Side-chain changes in a nanobody modelled against a Prevotella protein

A tryptophan on a loop is the most distinctive residue of the target site, which also includes helices bearing acidic and aromatic side chains. The target was a large polyvalent protein associated domain-containing protein from Prevotella, and the sequence may represent one domain of it. All structures and outcomes were computed rather than measured, so each effect on binding is a prediction.

Target sequence: MMETLGVQPLRKGQRITENRLTENLRAYLSACFPEATFDVRCTYTAFGRDIVWSGSPDRLDVSEAVAVMQGDAWECRSAEDGQTYTSMIDNDFTRKYGKLGVCRFFDEG

Starting nanobody: EVQLVESGGGLVQAGESLRLSCAASGSIADSPIIGWYRQPPGKQREGVAAIVLDEFTYYAESVKGRFAISKANAKNTVYLQMNSLRPEDTAVYYCKVYARGGVYWGQGTQVTVSS

Backbone model:
Amino acid sequence: MMETLGVQPLRKGQRITENRLTENLRAYLSACFPEATFDVRCTYTAFGRDIVWSGSPDRLDVSEAVAVMQGDAWECRSAEDGQTYTSMIDNDFTRKYGKLGVCRFFDEG
Amino acid sequence: EVQLVESGGGLVQAGESLRLSCAASGSIADSPIIGWYRQPPGKQREGVAAIVLDEFTYYAESVKGRFAISKANAKNTVYLQMNSLRPEDTAVYYCKVYARGGVYWGQGTQVTVSS
């Protein structure tokens, strides 16, 4: 599954956890929404990422996909406006793929 | 493009079980998220269960321990096993697939649980 999604192996000598999180997230979002182009950037102000794209999909679908990826309380995400997602939960998903921290969503389409 | 058709709904008594099926017209093997949602009468649609990256399952708190999601890639079908049904589970159940070309929904199948 991971290679089919375009996930790259960890690279030695960098902030490997942050780079892996960012690249995995970009690959995952591209798989979920293949007709959109995502720019995913690590932020320096928190353990987090800015997610920018144009076109469809709508911001609620993108934020839901991210919350579901983290194994988080996805019921809550389906009701929100999708501007921000925050997860610091320890579960099987985050132990394997890491915690995304704060994600901000910008639909520029 | 993917078309999704749900089946297996019906009228049952509280405490009984149902198994929902969602047949897809195309491959779902590489779908990163496959899920079931439901819309109770007069309420907004809510998430029920999901398979993520063919590896993790996620459930709404109200159905944990009673419902089980699974898929059969060879049949392009997603299942929702619903045990110990309650009147509160009454809803139209939809499957949802993230696939090439976008997010696809089924037309829904009615589940009615009488006391």

Numbering is sequential along each chain and follows no antibody scheme. In the starting model, the binder's CDR1 lay against target Tyr28 and Cys32, CDR2 reached from target Met1 to Trp74 and Phe93, and CDR3 met target Phe33 and Glu64. This design was the first running best.

Mutant 1. For the Asp54Glu, Tyr58Phe and Gly101Thr variant, the predicted strength of binding grew greatly. In CDR2, Tyr58 had rested on target Gly71 and Trp74, whereas Phe58 met Val68, Trp74 and Asn91. Binder residue 54 lost its contact with target Met1, and Thr101 in CDR3 only grazed target Glu35. Removing the hydroxyl may have suited the ring to a largely nonpolar patch, although no change was isolated. All three were carried forward.

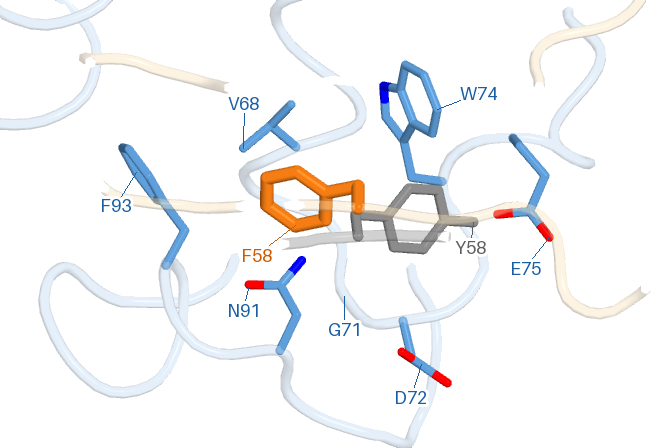
Tyr58Phe is shown near target Val68, Trp74 and Asn91, with the old side chain gray, the new one orange and target residues blue. Each close-up shows one of several predicted models, with close polar atoms joined by dashes; the discussion ignores those that don't recur across predictions.

Mutant 2. The predicted effect of Ile33Arg on binding was favorable. In CDR1, Ile33 had made nonpolar contacts with target Cys32 and Ala65. The arginine instead lay along target Glu64, formed a salt bridge with it and hydrogen-bonded to the backbone of Ala73. A long, positive side chain probably made better use of this acidic surface, and the change was kept.

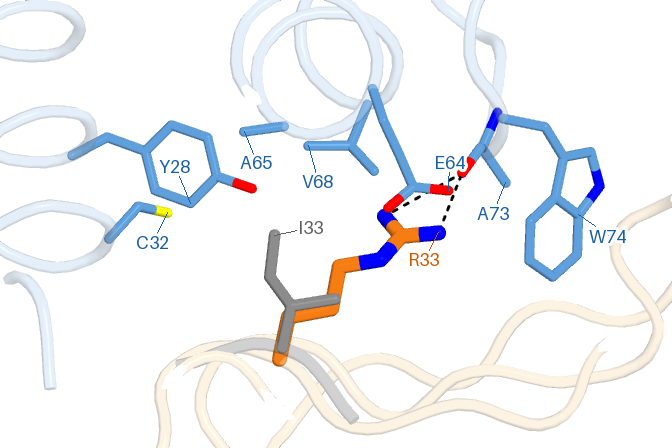
Ile33Arg is shown with target Cys32, Glu64, Ala65 and Ala73.

Mutant 3. Against the running best, the Gly102Ser variant was predicted to bind far more weakly. Neither residue at this CDR3 position made a lasting contact with the target. Elsewhere, binder Arg33 lost its hydrogen bond to target Ala73, and framework Tyr37 left target Trp74. The local contacts did not explain the result, though the loop may need the backbone freedom of glycine.

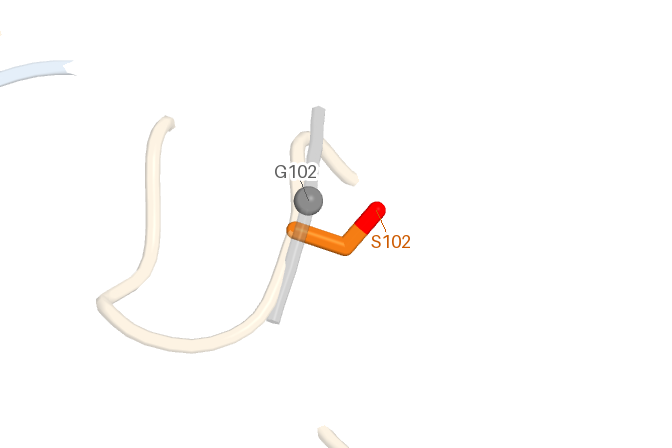
Gly102Ser is shown with no target residue near enough to draw.

Mutant 4. For the Pro32Ile, Arg33Leu and Thr101Gly variant, modelled binding strength shrank sharply. In CDR1, Ile32 kept the proline's contacts with target Ala31 and Cys32, while Gly101 in CDR3 stayed clear of the target. Leu33 gave up the bonds to target Glu64 and Ala73 and only brushed Tyr28, Ala65 and Val68, which was the likeliest cause.

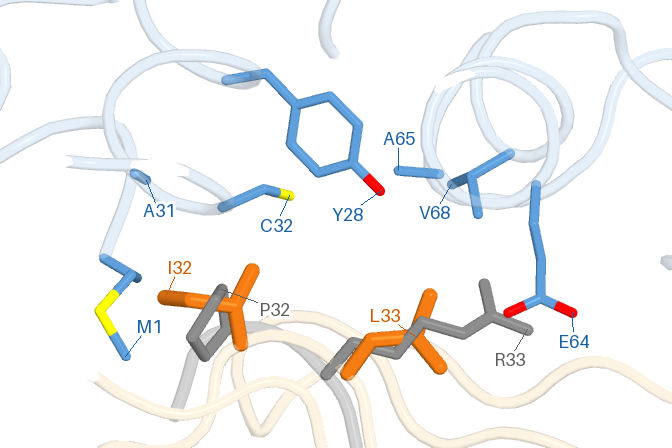
Arg33Leu and Pro32Ile are shown with target Tyr28, Ala31, Cys32 and Glu64.

Mutant 5. The computed effect of Phe56Asn, Phe58Leu and Val103Ile on binding was strongly detrimental. In CDR2, Phe56 had covered target Asp92, Phe93, Lys96 and Tyr97, whereas the asparagine only touched Phe93 and hydrogen-bonded to Lys96. Leu58 kept its predecessor's partners, and Ile103 in CDR3 added target Phe33, so the lost ring at position 56 seemed the most plausible explanation.

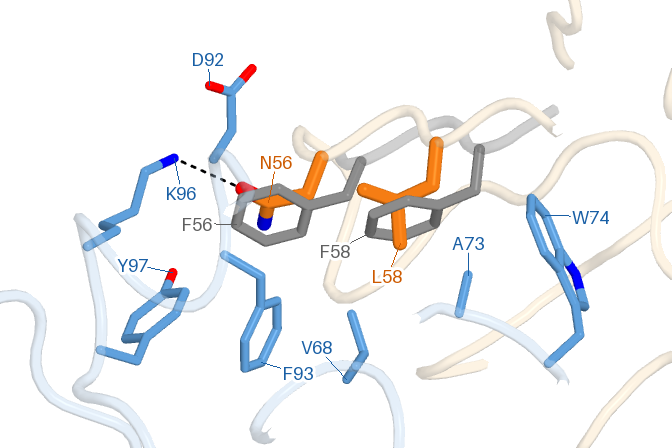
Phe58Leu and Phe56Asn are shown with target Val68, Ala73, Phe93 and Lys96.

Mutant 6. The Leu53Asp variant and the running best were predicted to bind about equally. In CDR2, Leu53 had touched target Met1, Met2, Tyr28 and Phe93. The aspartate kept both methionines and hydrogen-bonded to the Met2 backbone, which may have offset the lost contacts with the aromatic rings. The change was not carried forward.

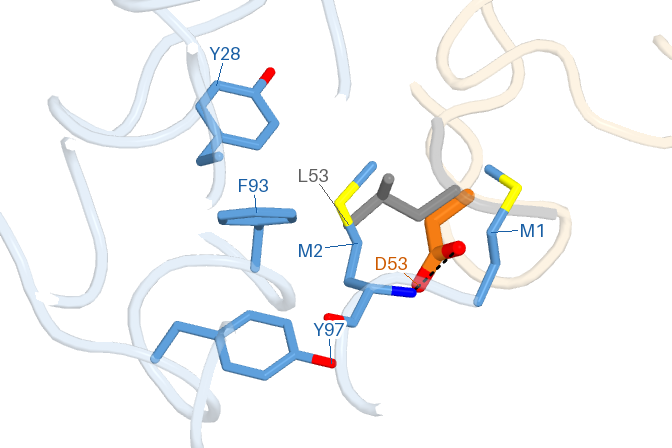
Leu53Asp is shown with target Met1, Met2, Tyr28 and Phe93.

Mutant 7. For the Phe56Val variant, expected binding strength fell steeply. Valine still met target Asp92 and Phe93 but no longer reached Lys96 or Tyr97, and binder Arg33 lost its bonds to target Glu64 and Ala73. Nonpolar character alone appeared insufficient at position 56, where the breadth of a ring may help seat the whole binder.

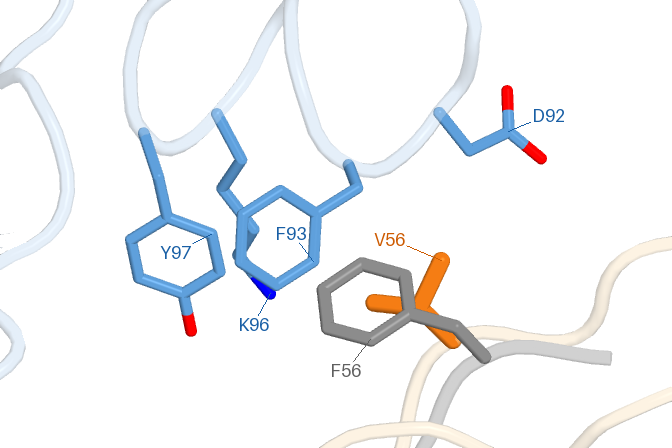
Phe56Val is shown with target Asp92, Phe93, Lys96 and Tyr97.

Mutant 8. The modelled effect of Ser31Leu, Thr57Leu and Thr101Gly on binding was favorable. Neither Leu31 in CDR1 nor Leu57 in CDR2 held a contact with the target. Where Thr101 had only grazed target Glu35, the restored glycine hydrogen-bonded to it through its backbone, and binder Tyr98 regained target Cys32. The same reversion had made no such bond in mutant 4, so it could not be credited alone. All three changes entered the running best.

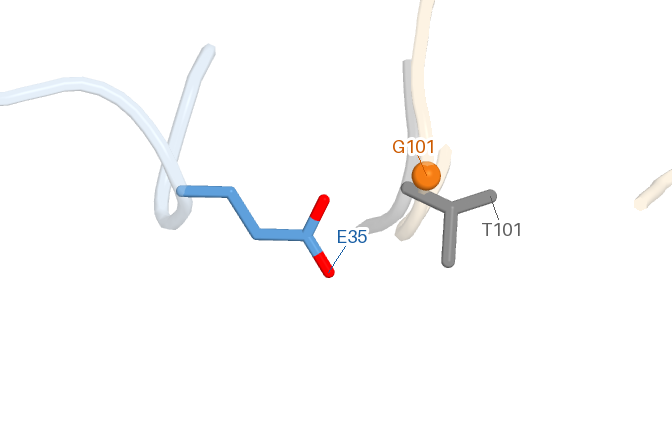
Thr101Gly is shown with target Glu35.

Mutant 9. Compared with the running best, the Tyr59Asp, Lys96Leu and Arg100Ser variant was expected to bind much more weakly, and it could not be placed reliably on the target. In CDR3, Lys96 had formed salt bridges with target Asp61 and Glu64, and Arg100 with target Glu35. Tyr59 in CDR2 had only skimmed target Trp74. Removing two positive charges and adding a negative one probably suited this acidic face poorly.

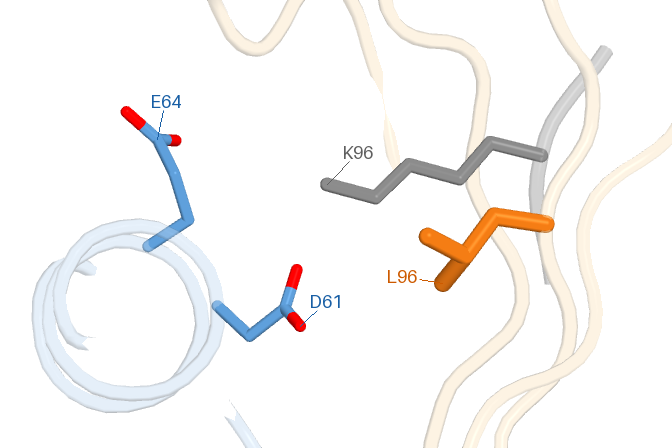
Binder Lys96Leu is shown with target Asp61 and Glu64.

Mutant 10. For the Arg33Ser, Phe58Leu and Lys96Met variant, predicted binding strength dropped greatly. The model gave no dependable arrangement, leaving the new contacts unknown. The changes removed both positive partners of target Glu64 and the ring beside target Trp74, and any of these losses could have contributed.

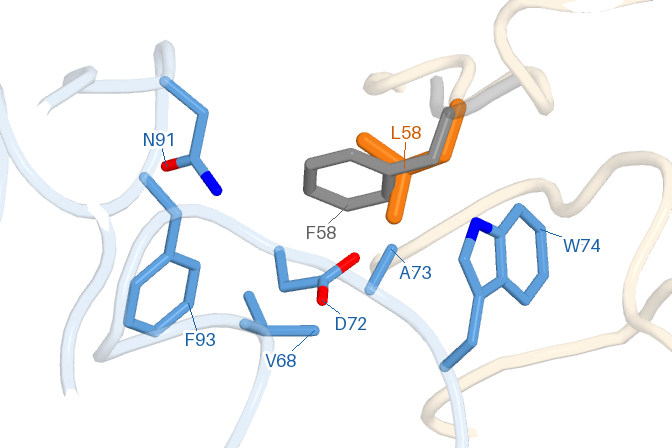
Phe58Leu is shown near target Val68, Trp74 and Asn91, with the variant laid onto the earlier design's pose.

Mutant 11. The predicted effect of Arg33Met on binding was severely detrimental. Methionine still lay against target Glu64 but made neither the salt bridge nor the hydrogen bond to Ala73. Because a long, flexible side chain remained, this single change suggested that the value of arginine lay in its charged, hydrogen-bonding tip.

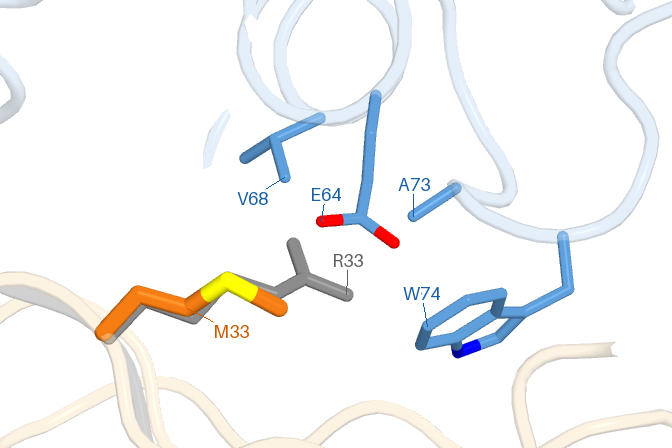
Arg33Met is shown with target Glu64, Val68, Ala73 and Trp74.

Mutant 12. Relative to the running best, the Arg33Phe, Tyr59Gly and Gly101Leu variant bound far more weakly in the model. The new phenylalanine exchanged the bonds to target Glu64 and Ala73 for a glancing contact with Val68. Binder Leu101 lost the backbone hydrogen bond to target Glu35, while position 59 remained marginal. The missing polar contacts offered a likely explanation.

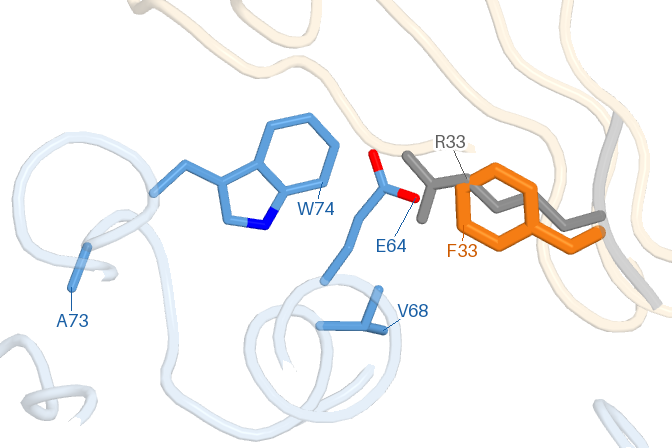
Arg33Phe is shown with target Glu64, Val68, Ala73 and Trp74.

Mutant 13. For the Phe56Leu, Phe58Asp and Tyr98Glu variant, computed binding strength shrank greatly, and no trustworthy complex emerged. Tyr98 in CDR3 had rested on target Cys32 and Phe33 and hydrogen-bonded to Glu64 and the Asp61 backbone. Losing it and both CDR2 phenylalanines probably cost much packing, and the acidic target may have repelled the new carboxylates.

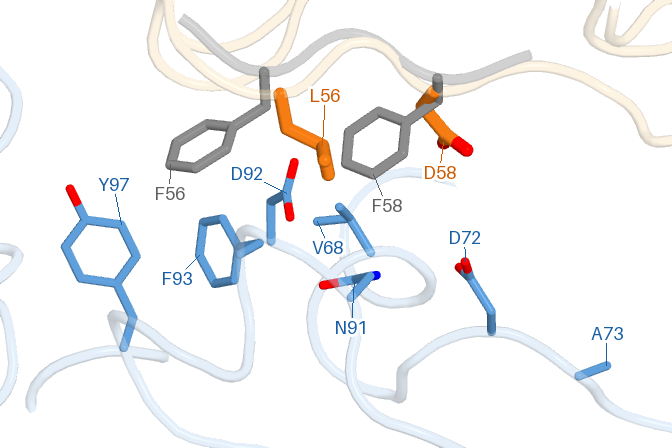
Phe56Leu and Phe58Asp are shown with target Val68, Asp72, Phe93 and Tyr97.

Mutant 14. The expected effect of Phe58Ser on binding was strongly detrimental. The ring had fitted among target Val68, Ala73, Trp74 and Asn91, of which serine retained only Trp74. The binder's hydrogen bonds from Arg33 to target Ala73 and from Gly101 to target Glu35 also disappeared. A small polar side chain apparently left this space underfilled.

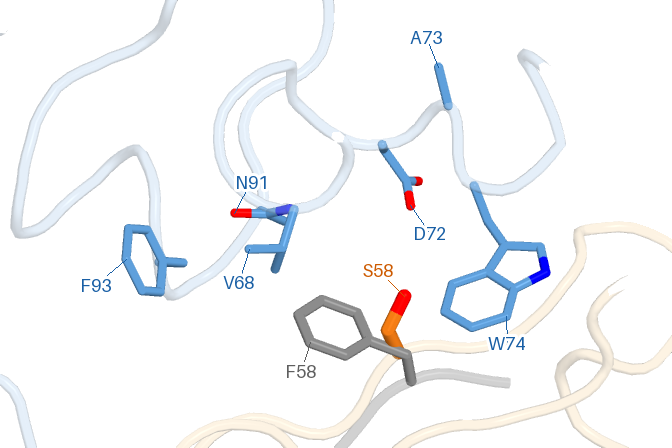
Phe58Ser is shown with target Val68, Ala73, Trp74 and Asn91.

Mutant 15. Against the running best, the Glu54Ser, Phe56Leu and Tyr98Asn variant was predicted to bind much more weakly. Binder position 54 stayed peripheral, but Leu56 lost target Lys96 and Tyr97. Asn98 touched target Cys32 and bonded to its backbone, giving up Phe33, Asp61 and Glu64. The binder shifted and its Arg33 left target Glu64, perhaps because the smaller side chains no longer held the original orientation.

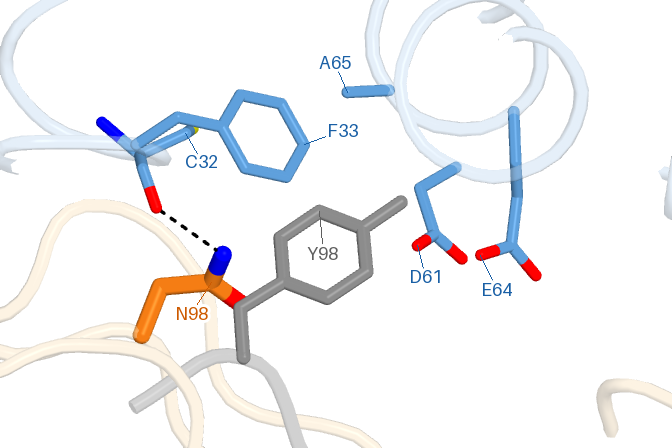
Tyr98Asn is shown with target Cys32, Phe33, Asp61 and Glu64.

Mutant 16. For the Arg33Phe, Val52Leu and Val103Lys variant, modelled binding strength fell sharply. The binder moved, and its new ring met target Phe33 and Asp61 instead of Glu64 and Ala73. Leu52 in CDR2 reached target Cys32 and Ala65, and Lys103 left target Asp61 for a salt bridge with Asp58. These gains apparently did not offset the lost arginine bonds or the separation of binder Phe58 from target Trp74.

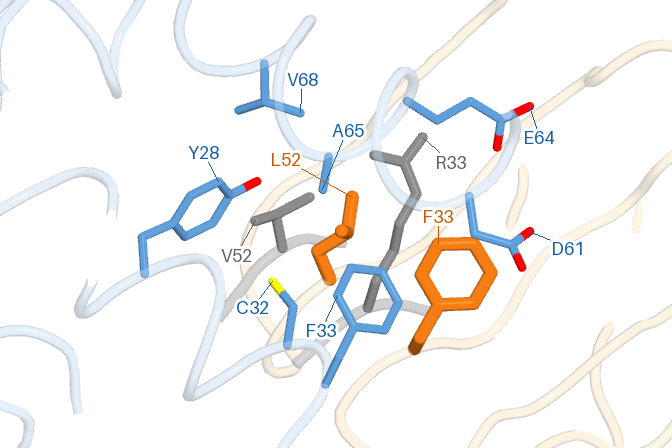
Arg33Phe and Val52Leu are shown with target Cys32, Phe33, Asp61, Glu64 and Ala65.

Mutant 17. The computed effect of Leu53Arg, Lys96Gly and Gly101Arg on binding was highly detrimental, and the binder's placement was uncertain. The original residues had engaged the target's N-terminus, its Asp61 and Glu64 pair, and its Glu35, respectively. Net positive charge rose, which suggested that charge alone could not replace well-placed contacts.

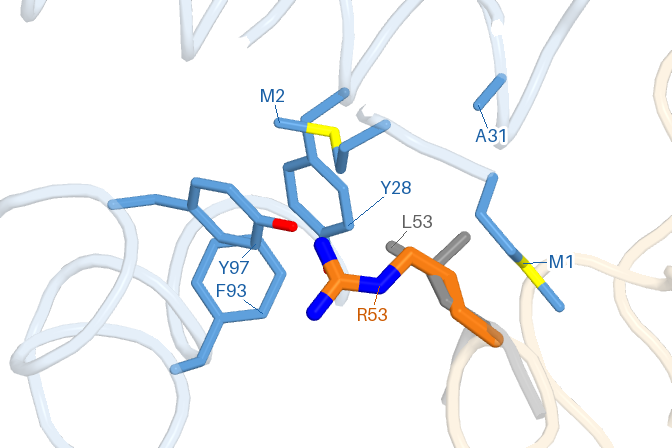
Leu53Arg is shown near target Met1, Met2 and Tyr28, with the variant superposed on the earlier design's pose.

Mutant 18. Compared with the running best, the Phe58Trp variant was expected to bind far more weakly. Tryptophan held none of the phenylalanine's contacts with target Val68, Ala73, Trp74 and Asn91, and binder Tyr37 and Ala50 also parted from Trp74. Together with the serine result, this pointed to a space that needed filling but could not accommodate the larger indole.

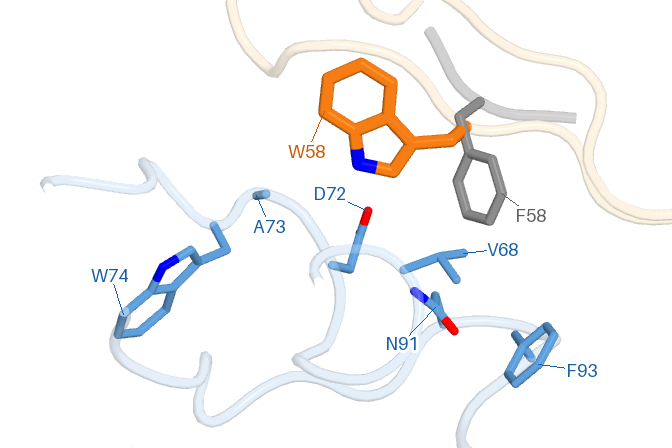
Phe58Trp is shown with target Val68, Ala73, Trp74 and Asn91.

Mutant 19. For the Phe56Leu, Tyr59Trp and Lys96Arg variant, predicted binding strength shrank greatly. Without a reliable model of the complex, contacts could not explain the result. Arginine preserved the charge that had faced target Asp61 and Glu64, so its different shape, the lost ring at binder position 56 or the added bulk at 59 may have been responsible.

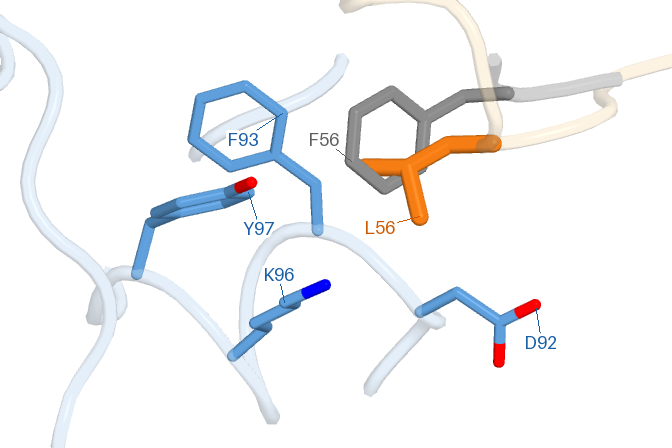
Phe56Leu is shown with target Asp92, Phe93, Lys96 and Tyr97.

The best design overall was mutant 8, which differed from the start by Ser31Leu, Ile33Arg, Asp54Glu, Thr57Leu and Tyr58Phe, position 101 having returned to glycine. It was predicted to bind far better than the starting nanobody, and its interface was modelled with confidence.

Final sequence: EVQLVESGGGLVQAGESLRLSCAASGSIADLPRIGWYRQPPGKQREGVAAIVLEEFLFYAESVKGRFAISKANAKNTVYLQMNSLRPEDTAVYYCKVYARGGVYWGQGTQVTVSS

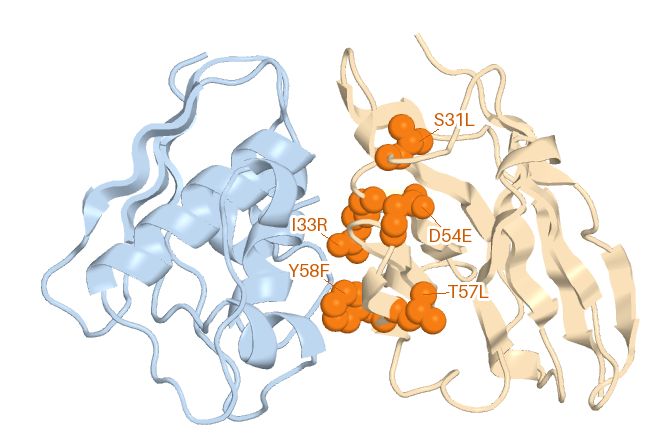
The whole final complex is shown with the target pale blue, the binder pale orange and the side chains that differ from the start as orange spheres.

The predictions favored a binder with precisely placed positive charges facing the target's acidic residues. Arg33 paired with target Glu64, Lys96 with target Asp61 and Glu64, and Arg100 with target Glu35. Single changes supported Arg33 directly. Every mutant that replaced binder Lys96 lacked a reliable pose, although each carried other changes too.

The models also favored aromatic rings of suitable size, with binder Phe56 across target Phe93 and Tyr97 and binder Phe58 between target Val68 and Trp74. Binder Tyr98 combined packing with hydrogen bonds, though it was never changed alone. Glycine was preferred to serine at binder position 102, while position 53 accepted leucine or aspartate. The predictions argued against uncharged residues at binder position 33, smaller side chains at 56, serine or tryptophan at 58, and combinations that removed the CDR3 salt bridges.